# Side chains at the interface of a minibinder and a Fido domain protein

The starting design is a 63-residue, three-helix minibinder that lays its first helix across a largely helical surface of a Fido domain-containing protein from Gammaproteobacteria.

Target: MAEIVDAVNYLSVDDLIAINQRLIEEQTPDEPVGVLNPTNLSSSQARPSMVKYYAQTDDMFVLAAALIESLIQNHPFANANKRTAMMAGAIFLLLNGYELTAPGEEVVEIAVGIARKEYSVGELEAWLCQWSRAYDARQLCNVEDMTTVMGRFSIKLNP

Starting binder: MTIKIKKKKIMIYFFLFFVFNKGKETPEQLAKAREILDLAKDADESDIEELEKKLEEFEKLQQ

Structure prediction before any mutation:
Amino acid sequence: MAEIVDAVNYLSVDDLIAINQRLIEEQTPDEPVGVLNPTNLSSSQARPSMVKYYAQTDDMFVLAAALIESLIQNHPFANANKRTAMMAGAIFLLLNGYELTAPGEEVVEIAVGIARKEYSVGELEAWLCQWSRAYDARQLCNVEDMTTVMGRFSIKLNP
Amino acid sequence: MTIKIKKKKIMIYFFLFFVFNKGKETPEQLAKAREILDLAKDADESDIEELEKKLEEFEKLQQ
């Protein structure tokens, strides 16, 4: 019996649903919450572990990009797919030792660009690497840290 | 810290972020949210059930 834990920490389907629901309820409560395509959601959830296996990689930016790109392209939720993808990617990175520090305008641009196929998944990988720093999530210990880390992905495009 | 509690803490922080950044919560809601955050700060796996119960109680306060 191996005591070795998988080096990668993954988000479950339930985690992805919870992220989607919370974002809609807090930011755009008039939008319906729901899973539009459960098969696409399961497929997107599985993308990081499948990429890890077939590419034999532990590159967290490759794995996070696979999750983000799949959620955006597969559109598994009724609403907030881009916002959910970017927040899930950020949380995935936090679980795995990185903080995504991109300003909100950059986050919107990359998410829209992936949706329009203006950026490749490889360009998303590089973007995540550019905007991430090593971060131990055990250091999240107060409201100010939580606000800084989580707030980058709740910025809305409006005055 | 184990993977299970690490993920639980990050998801709690994500959930509570909106409470402290909306500015519309009652003092009771803010006090409960801070209690949950303080419990999560030093939590281990044995605290997960308590954290989940307190989050459920908090969600009822928002209704």
């Amino acid at each position: 019996m191996a005591e070795i834990v998988d080096a990668v920490n993954y988000l479950s389907v339930d985690d992805l649903i919870a992220i989607n629901q919370r974002l809609i309820e807090e930011q755009t409560p008039d939008e319906p919450v729901g899973v539009l395509n459960p098969t696409n959601l399961s497929s997107s959830q599985a993308r990081p572990s499948m990429v890890k296996y077939y590419a034999q990689t532990d590159d967290m930016f490759v794995l996070a990009a696979a999750l983000i790109e799949s959620l955006i392209q597969n559109h598994p939720f009724a609403n907030a797919n881009k916002r959910t993808a970017m927040m899930a990617g950020a949380i995935f990175l936090l679980l795995n030792g990185y903080e995504l520090t991109a300003p909100g305008e950059e986050v919107v641009e990359i998410a829209v660009g992936i949706a329009r196929k203006e950026y490749s998944v490889g360009e998303l990988e590089a973007w995540l690497c550019q905007w991430s720093r090593a971060y131990d999530a055990r250091q999240l210990c107060n409201v100010e840290d939580m606000t800084t880390v989580m707030g980058r992905f709740s910025i809305k495009l409006n005055p | 810290m184990t993977i299970k509690i690490k993920k639980k803490k990050i998801m709690i922080y994500f959930f509570l972020f909106f409470v402290f950044n909306k500015g519309k919560e009652t003092p009771e809601q803010l006090a409960k949210a801070r209690e949950i955050l303080d419990l999560a700060k030093d939590a281990d796996e044995s605290d997960i059930e308590e954290l989940e119960k307190k989050l459920e109680e908090f969600e009822k306060l928002q209704q």

All structures and outcomes here are computed predictions, untested by experiment.

The binder's I10, M11 and F14 meet a hydrophobic patch that includes target I19, L23, M87, I91 and L95, while its Y13, F17 and F20 lie along the target stretch from L140 to S154. Binder F15 and F18 rest against target R22. Salt bridges flank these contacts, from binder K7 to target D15 and from binder K22 to target E26. Each variant is built on the best design so far, the incumbent.

## K7T+F18E

With K7T+F18E, the modelled complex seems far more loosely bound than the start. It has no reliable pose, so we can only reason from the old contacts. Threonine cannot reproduce the salt bridge from binder K7 to target D15, and glutamate at position 18 would bring a negative charge beside target E26. Either could be costly.

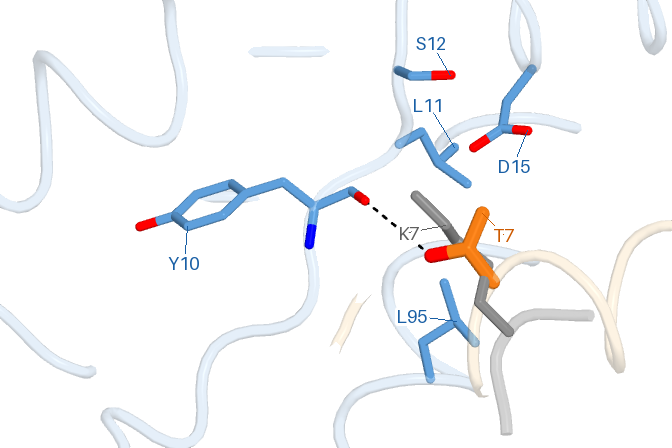
K7T near target Y10, D15 and L95, with the old side chain gray, the new one orange and target residues blue. These views use one predicted model apiece and draw its polar contacts as dashes; a bond that most other predictions lack is treated as absent in the text.

## Y13F+F17Y

With Y13F+F17Y in place, the target is predicted to be engaged about as well as by the incumbent, which stays. Binder F13 loses the hydrogen bond to the target's L140 backbone but keeps the packing and adds target M150. Binder Y17 retains only target M150 and G151. Both rings survive, which may explain the tolerance.

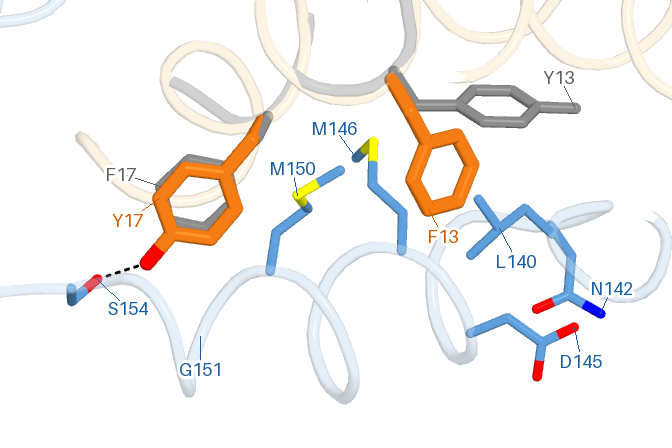
Y13F and F17Y beside target L140, M146, M150 and G151.

## F14W+F18K

F14W+F18K in the binder weakens predicted binding, and the variant cannot be placed with confidence. Binder F14 sits among target I19, L23, M87, I91 and M150, where an indole may be too bulky. Lysine at 18 could in principle pair with target E26, but it gives up the ring lying against target R22 and Q27.

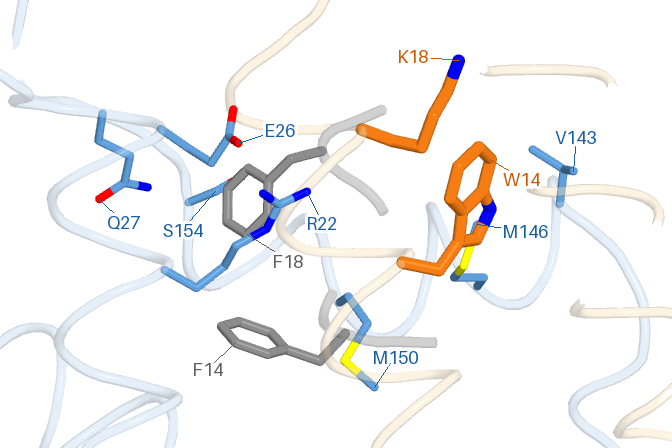
F14W and F18K laid onto the earlier pose, with target R22, E26, Q27 and M150.

## Y13Q+F18D

Y13Q+F18D is expected to make a worse binder. Glutamine replaces the ring that meets target L140 and M146, and aspartate would put a short acidic side chain near target E26. Lost packing and charge repulsion are plausible causes, though there is no dependable pose to check them against.

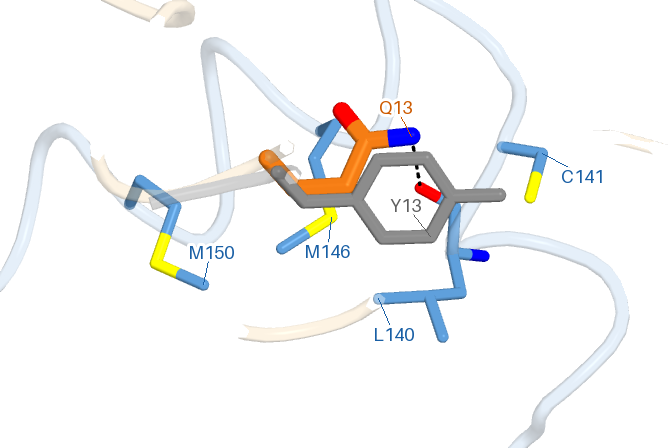
Y13Q with target L140, C141, M146 and M150.

## F17I+K22R

Predicted binding under F17I+K22R is severely impaired, and the binder's placement becomes uncertain. Binder F17 spans target M146, T147, M150, G151 and S154, a surface that the shorter, branched isoleucine probably cannot cover. Arginine keeps the charge that pairs with target E26 and looks the milder change, but the two are not separated here.

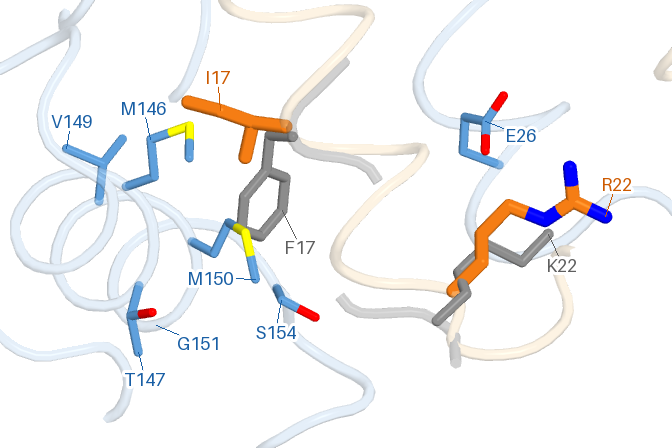
F17I and K22R with target E26, M146, M150 and S154.

## I3N+I10Y

With I3N+I10Y, the computed complex seems much more loosely bound, with no trustworthy pose. Binder I10 fits among target I91, L94, L95 and A137, a nonpolar recess that may have neither room for tyrosine nor a partner for its hydroxyl. I3N also alters an edge contact with target N9.

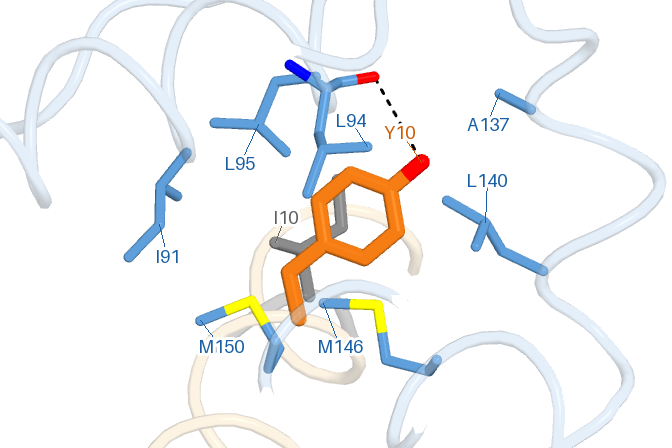
I10Y among target I91, L94, L95 and A137.

## M11F+Q62R

With M11F+Q62R in place, the target is predicted to be engaged better, and this variant replaces the start as incumbent. Binder F11 keeps methionine's contacts with target I19 and I91 and extends to L11 and D15. On the binder's third helix, Q62 only grazed target R22. Its replacement, R62, lies near that like charge but forms a salt bridge with target E26, while binder E59 now pairs with target R22. Broader packing and complementary charges may both contribute.

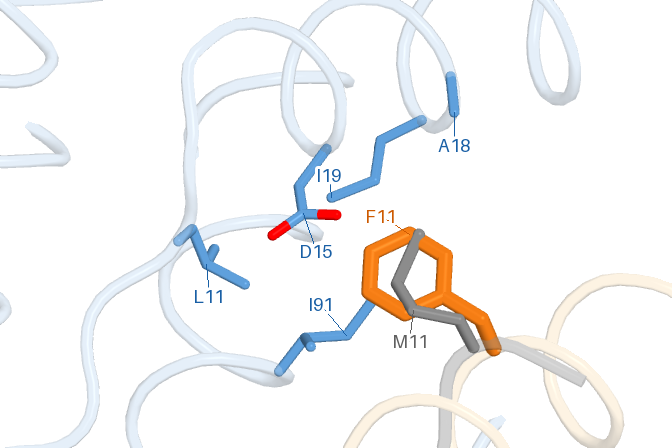
M11F against target L11, D15, I19 and I91.

## I3V+F14L

I3V+F14L greatly weakens predicted binding and leaves the pose unresolved. Leucine is hydrophobic, but probably too small to reach from target I19 and L23 across to M150 as binder F14 does. Valine also trims the side chain that touches target E3 and N9 in the incumbent.

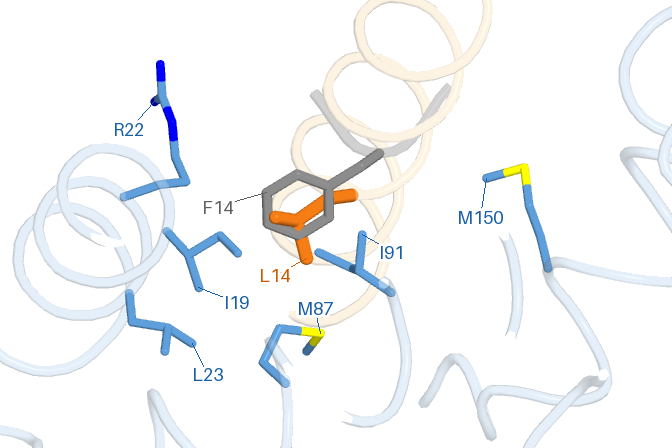
F14L among target I19, L23, M87, I91 and M150.

## M1Q+K6L

M1Q+K6L is predicted to give a better binder, and both changes are carried forward. Binder Q1 touches target R138 as methionine did. Binder L6 gives up lysine's packing and backbone hydrogen bond with target L95, keeps target A137 and adds R138. Leucine may suit alanine and the aliphatic stem of arginine, although this exchange of contacts does not clearly explain the gain.

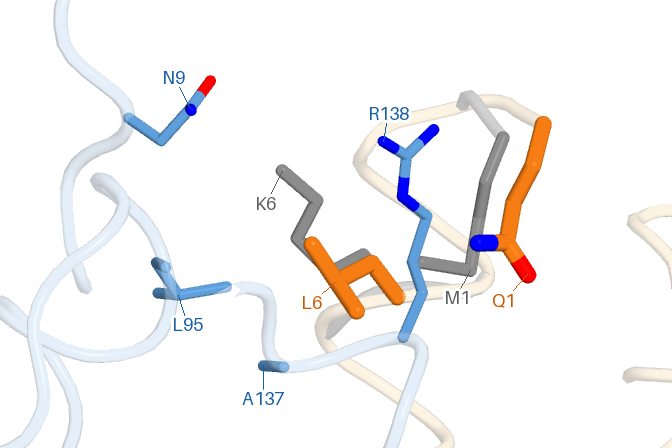
M1Q and K6L near target N9, L95, A137 and R138.

## L6R+F18Q

Modelled binding under L6R+F18Q is badly impaired, and no convincing pose emerges. Arginine at 6 would place a positive charge next to target R138. Glutamine at 18 is uncharged, but lacks the flat nonpolar face that phenylalanine offers to target R22, E26 and Q27.

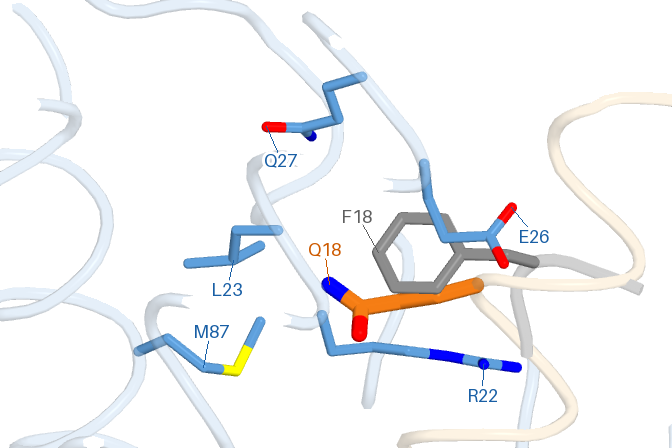
F18Q laid onto the earlier pose, beside target R22, E26 and Q27.

## F14W+L16I

With F14W+L16I, the modelled complex seems more loosely bound. Binder W14 occupies the same site as phenylalanine but loses target I91. Elsewhere, binder I10 loses target A137 and binder F17 loses target S154, although binder L6 gains target L95. Position 16 hardly meets the target with either residue, so a reasonable inference is that the larger ring disturbs the seating of the helix.

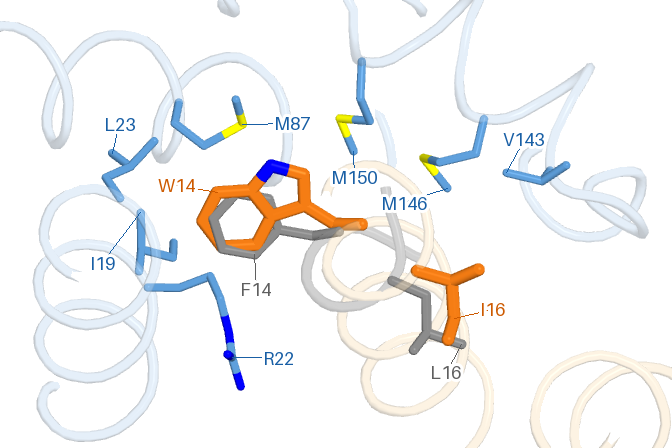
F14W and L16I with target I19, R22, M87, V143 and M150.

## Y13M+F18R

With Y13M+F18R in place, predicted engagement is far worse than the incumbent's. Binder R18 does form a salt bridge with target E26, but it leaves target R22 and Q27. Binder M13 exchanges target L140 for C141. The binder's I10, F11 and F17 also lose target A137, I91 and M146, respectively. The new ion pair apparently cannot make up for looser packing along the helix.

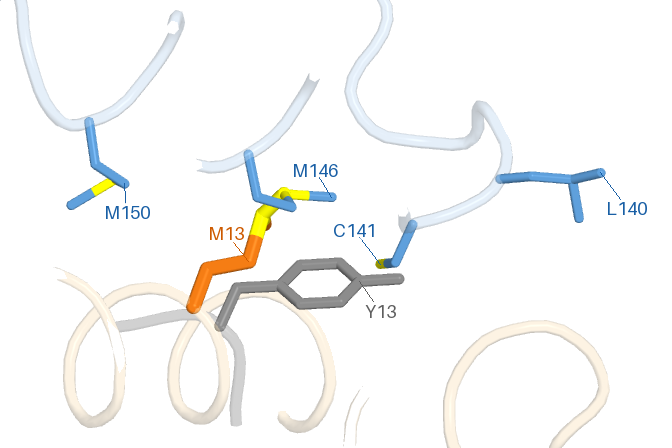
Y13M beside target L140, C141, M146 and M150.

## I10Y+F15E

I10Y+F15E sharply weakens computed binding, with no secure placement of the binder. Glutamate at 15 might have paired with target R22, but it removes the ring resting on that arginine. Tyrosine at 10 has now fared badly alongside two different changes, which suggests, without isolating it, a poor fit near target I91 and L94.

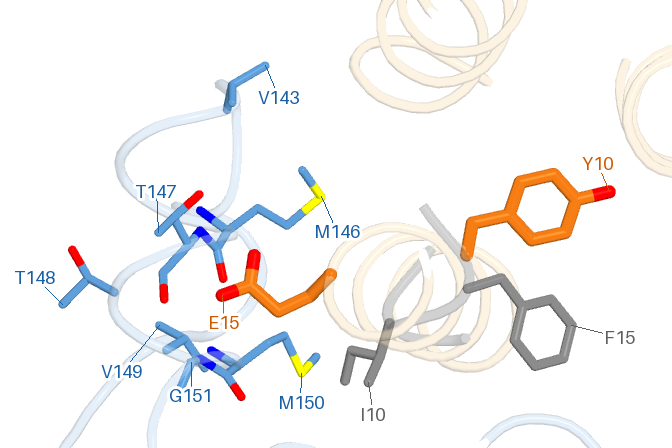
I10Y and F15E laid onto the earlier pose, with target V143, M146, T147 and M150.

## F17Y+F20I

F17Y+F20I is expected to be a worse binder. The contacts do not explain why, since binder Y17 keeps all of phenylalanine's partners and binder I20 still meets target V143 and M146. F17Y was part of a neutral pair earlier, so suspicion leans toward the smaller, β-branched isoleucine, though the background has changed since then.

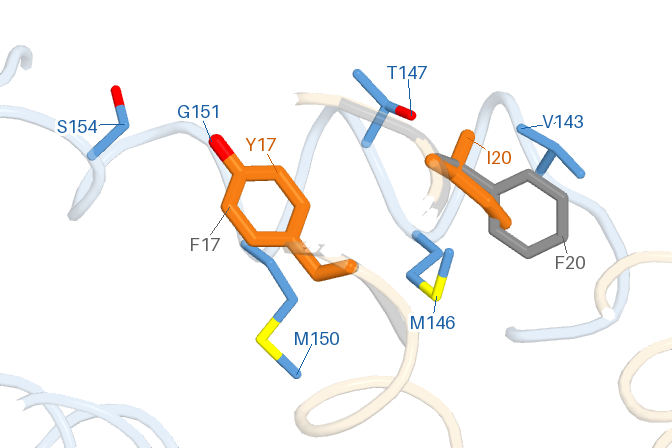
F17Y and F20I along target V143, M146, M150 and S154.

## Y13H+F20D

Predicted binding under Y13H+F20D is heavily impaired, and the binder adopts a different pose. Both positions leave the surface around target M146. Binder H13 now hydrogen-bonds to target R22, and binder D20 to target Q27, close to the like charge of target E26. An aspartate is probably hard to accommodate against target V143 and M146, which could drive the move.

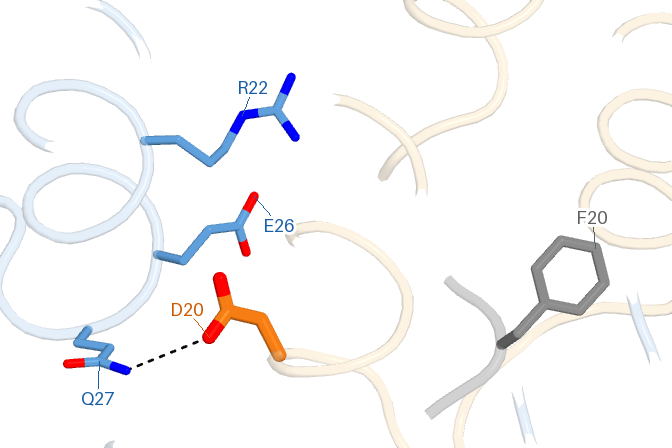
F20D near target R22, E26 and Q27, with the old binder laid onto the new pose.

## K7Y+F14W

With K7Y+F14W, the computed complex seems far more loosely bound, and the pose again changes. Binder K7 had a salt bridge to target D15 and a hydrogen bond to the target's Y10 backbone, whereas its replacement merely brushes target L140. Binder W14 leaves the hydrophobic pocket for target M146. Losing a polar anchor may compound the poor fit of tryptophan.

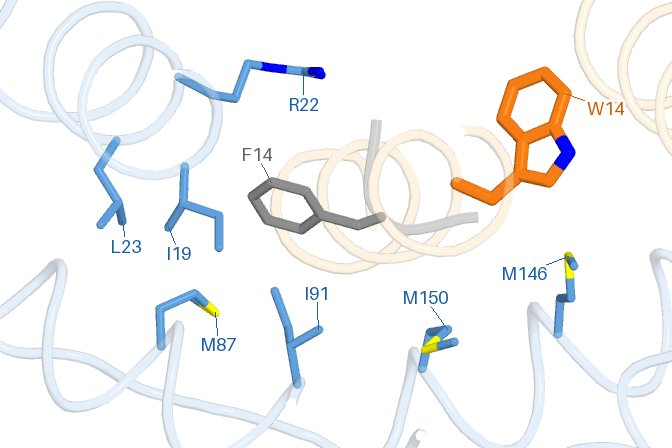
F14W with target I19, L23, M87, I91 and M146.

## Y13A+L39K

With Y13A+L39K in place, the target is predicted to be engaged better, making this the new incumbent. Binder A13 loses the hydrogen bond to the target's L140 backbone yet still touches target L140 and M146. Binder I10 now reaches target L140, and binder K9 and L37 gain target C141.

Alanine favors helices and may let this part of the target settle closer, as the longer glutamine, methionine and histidine would not. Binder K39, like the leucine before it, makes no lasting target contact, but an effect through the binder's own fold remains possible.

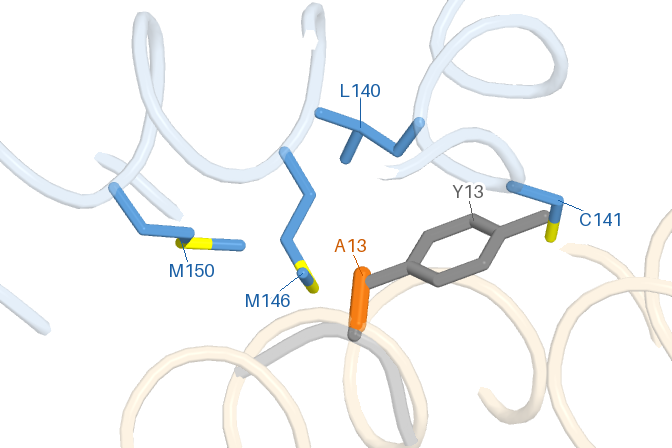
Y13A next to target L140, C141, M146 and M150.

## F14I+N21L

F14I+N21L greatly weakens predicted binding and shifts the pose. Binder I14 touches target M146 instead of the pocket that phenylalanine filled. Binder L21 cannot make asparagine's hydrogen bond to target T147 and finds no stable partner. Either loss could unseat the helix.

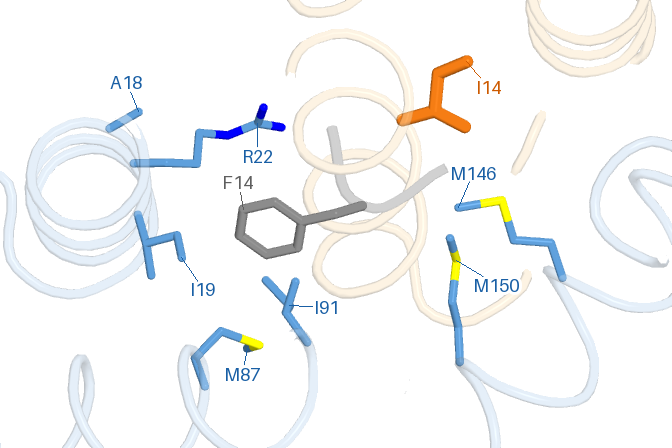
F14I with target I19, R22, M87, I91 and M146.

## M1Q+K6L+M11F+Y13A+L39K+Q62R

The best design overall carries these six changes. Its predicted binding is far better than that of the start, and its interface is modelled with confidence.

Final binder: QTIKILKKKIFIAFFLFFVFNKGKETPEQLAKAREILDKAKDADESDIEELEKKLEEFEKLRQ

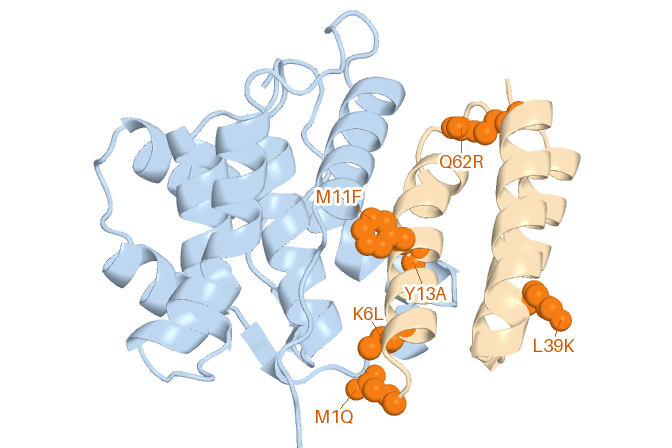
The whole final complex, with the target pale blue, the binder pale orange and side chains that differ from the start as orange spheres.

## What this target wants from a binder

The predictions favor a helix with a closely fitted hydrophobic face, though the changes came in pairs and preferences at single positions are inferred. At its center is binder F14, among target I19, L23, M87, I91 and M150. Every variant with tryptophan, leucine or isoleucine there fares worse. Beside it, the favored residues are isoleucine at 10 and phenylalanine at 11. Aromatic rings at 17 and 20 cover the surface around target M146, and phenylalanines at 15 and 18 lie against target R22. Binder position 13 needs neither a ring nor a hydrogen bond, as alanine serves well, and leucine suits position 6 beside target A137 and R138.

Around the rim, the favored design pairs binder K7 with target D15, binder K22 and R62 with target E26, and binder E59 with target R22, and it keeps the hydrogen bond from binder N21 to target T147.

The predictions argue against tyrosine at binder position 10, acids at 15 or 20, isoleucine at 17 or 20, and losing the lysine at 7. They also disfavor every variant with a polar or charged residue at 18, even one that makes a salt bridge. New charge pairs seem best added at the edge, where they cost no aromatic packing.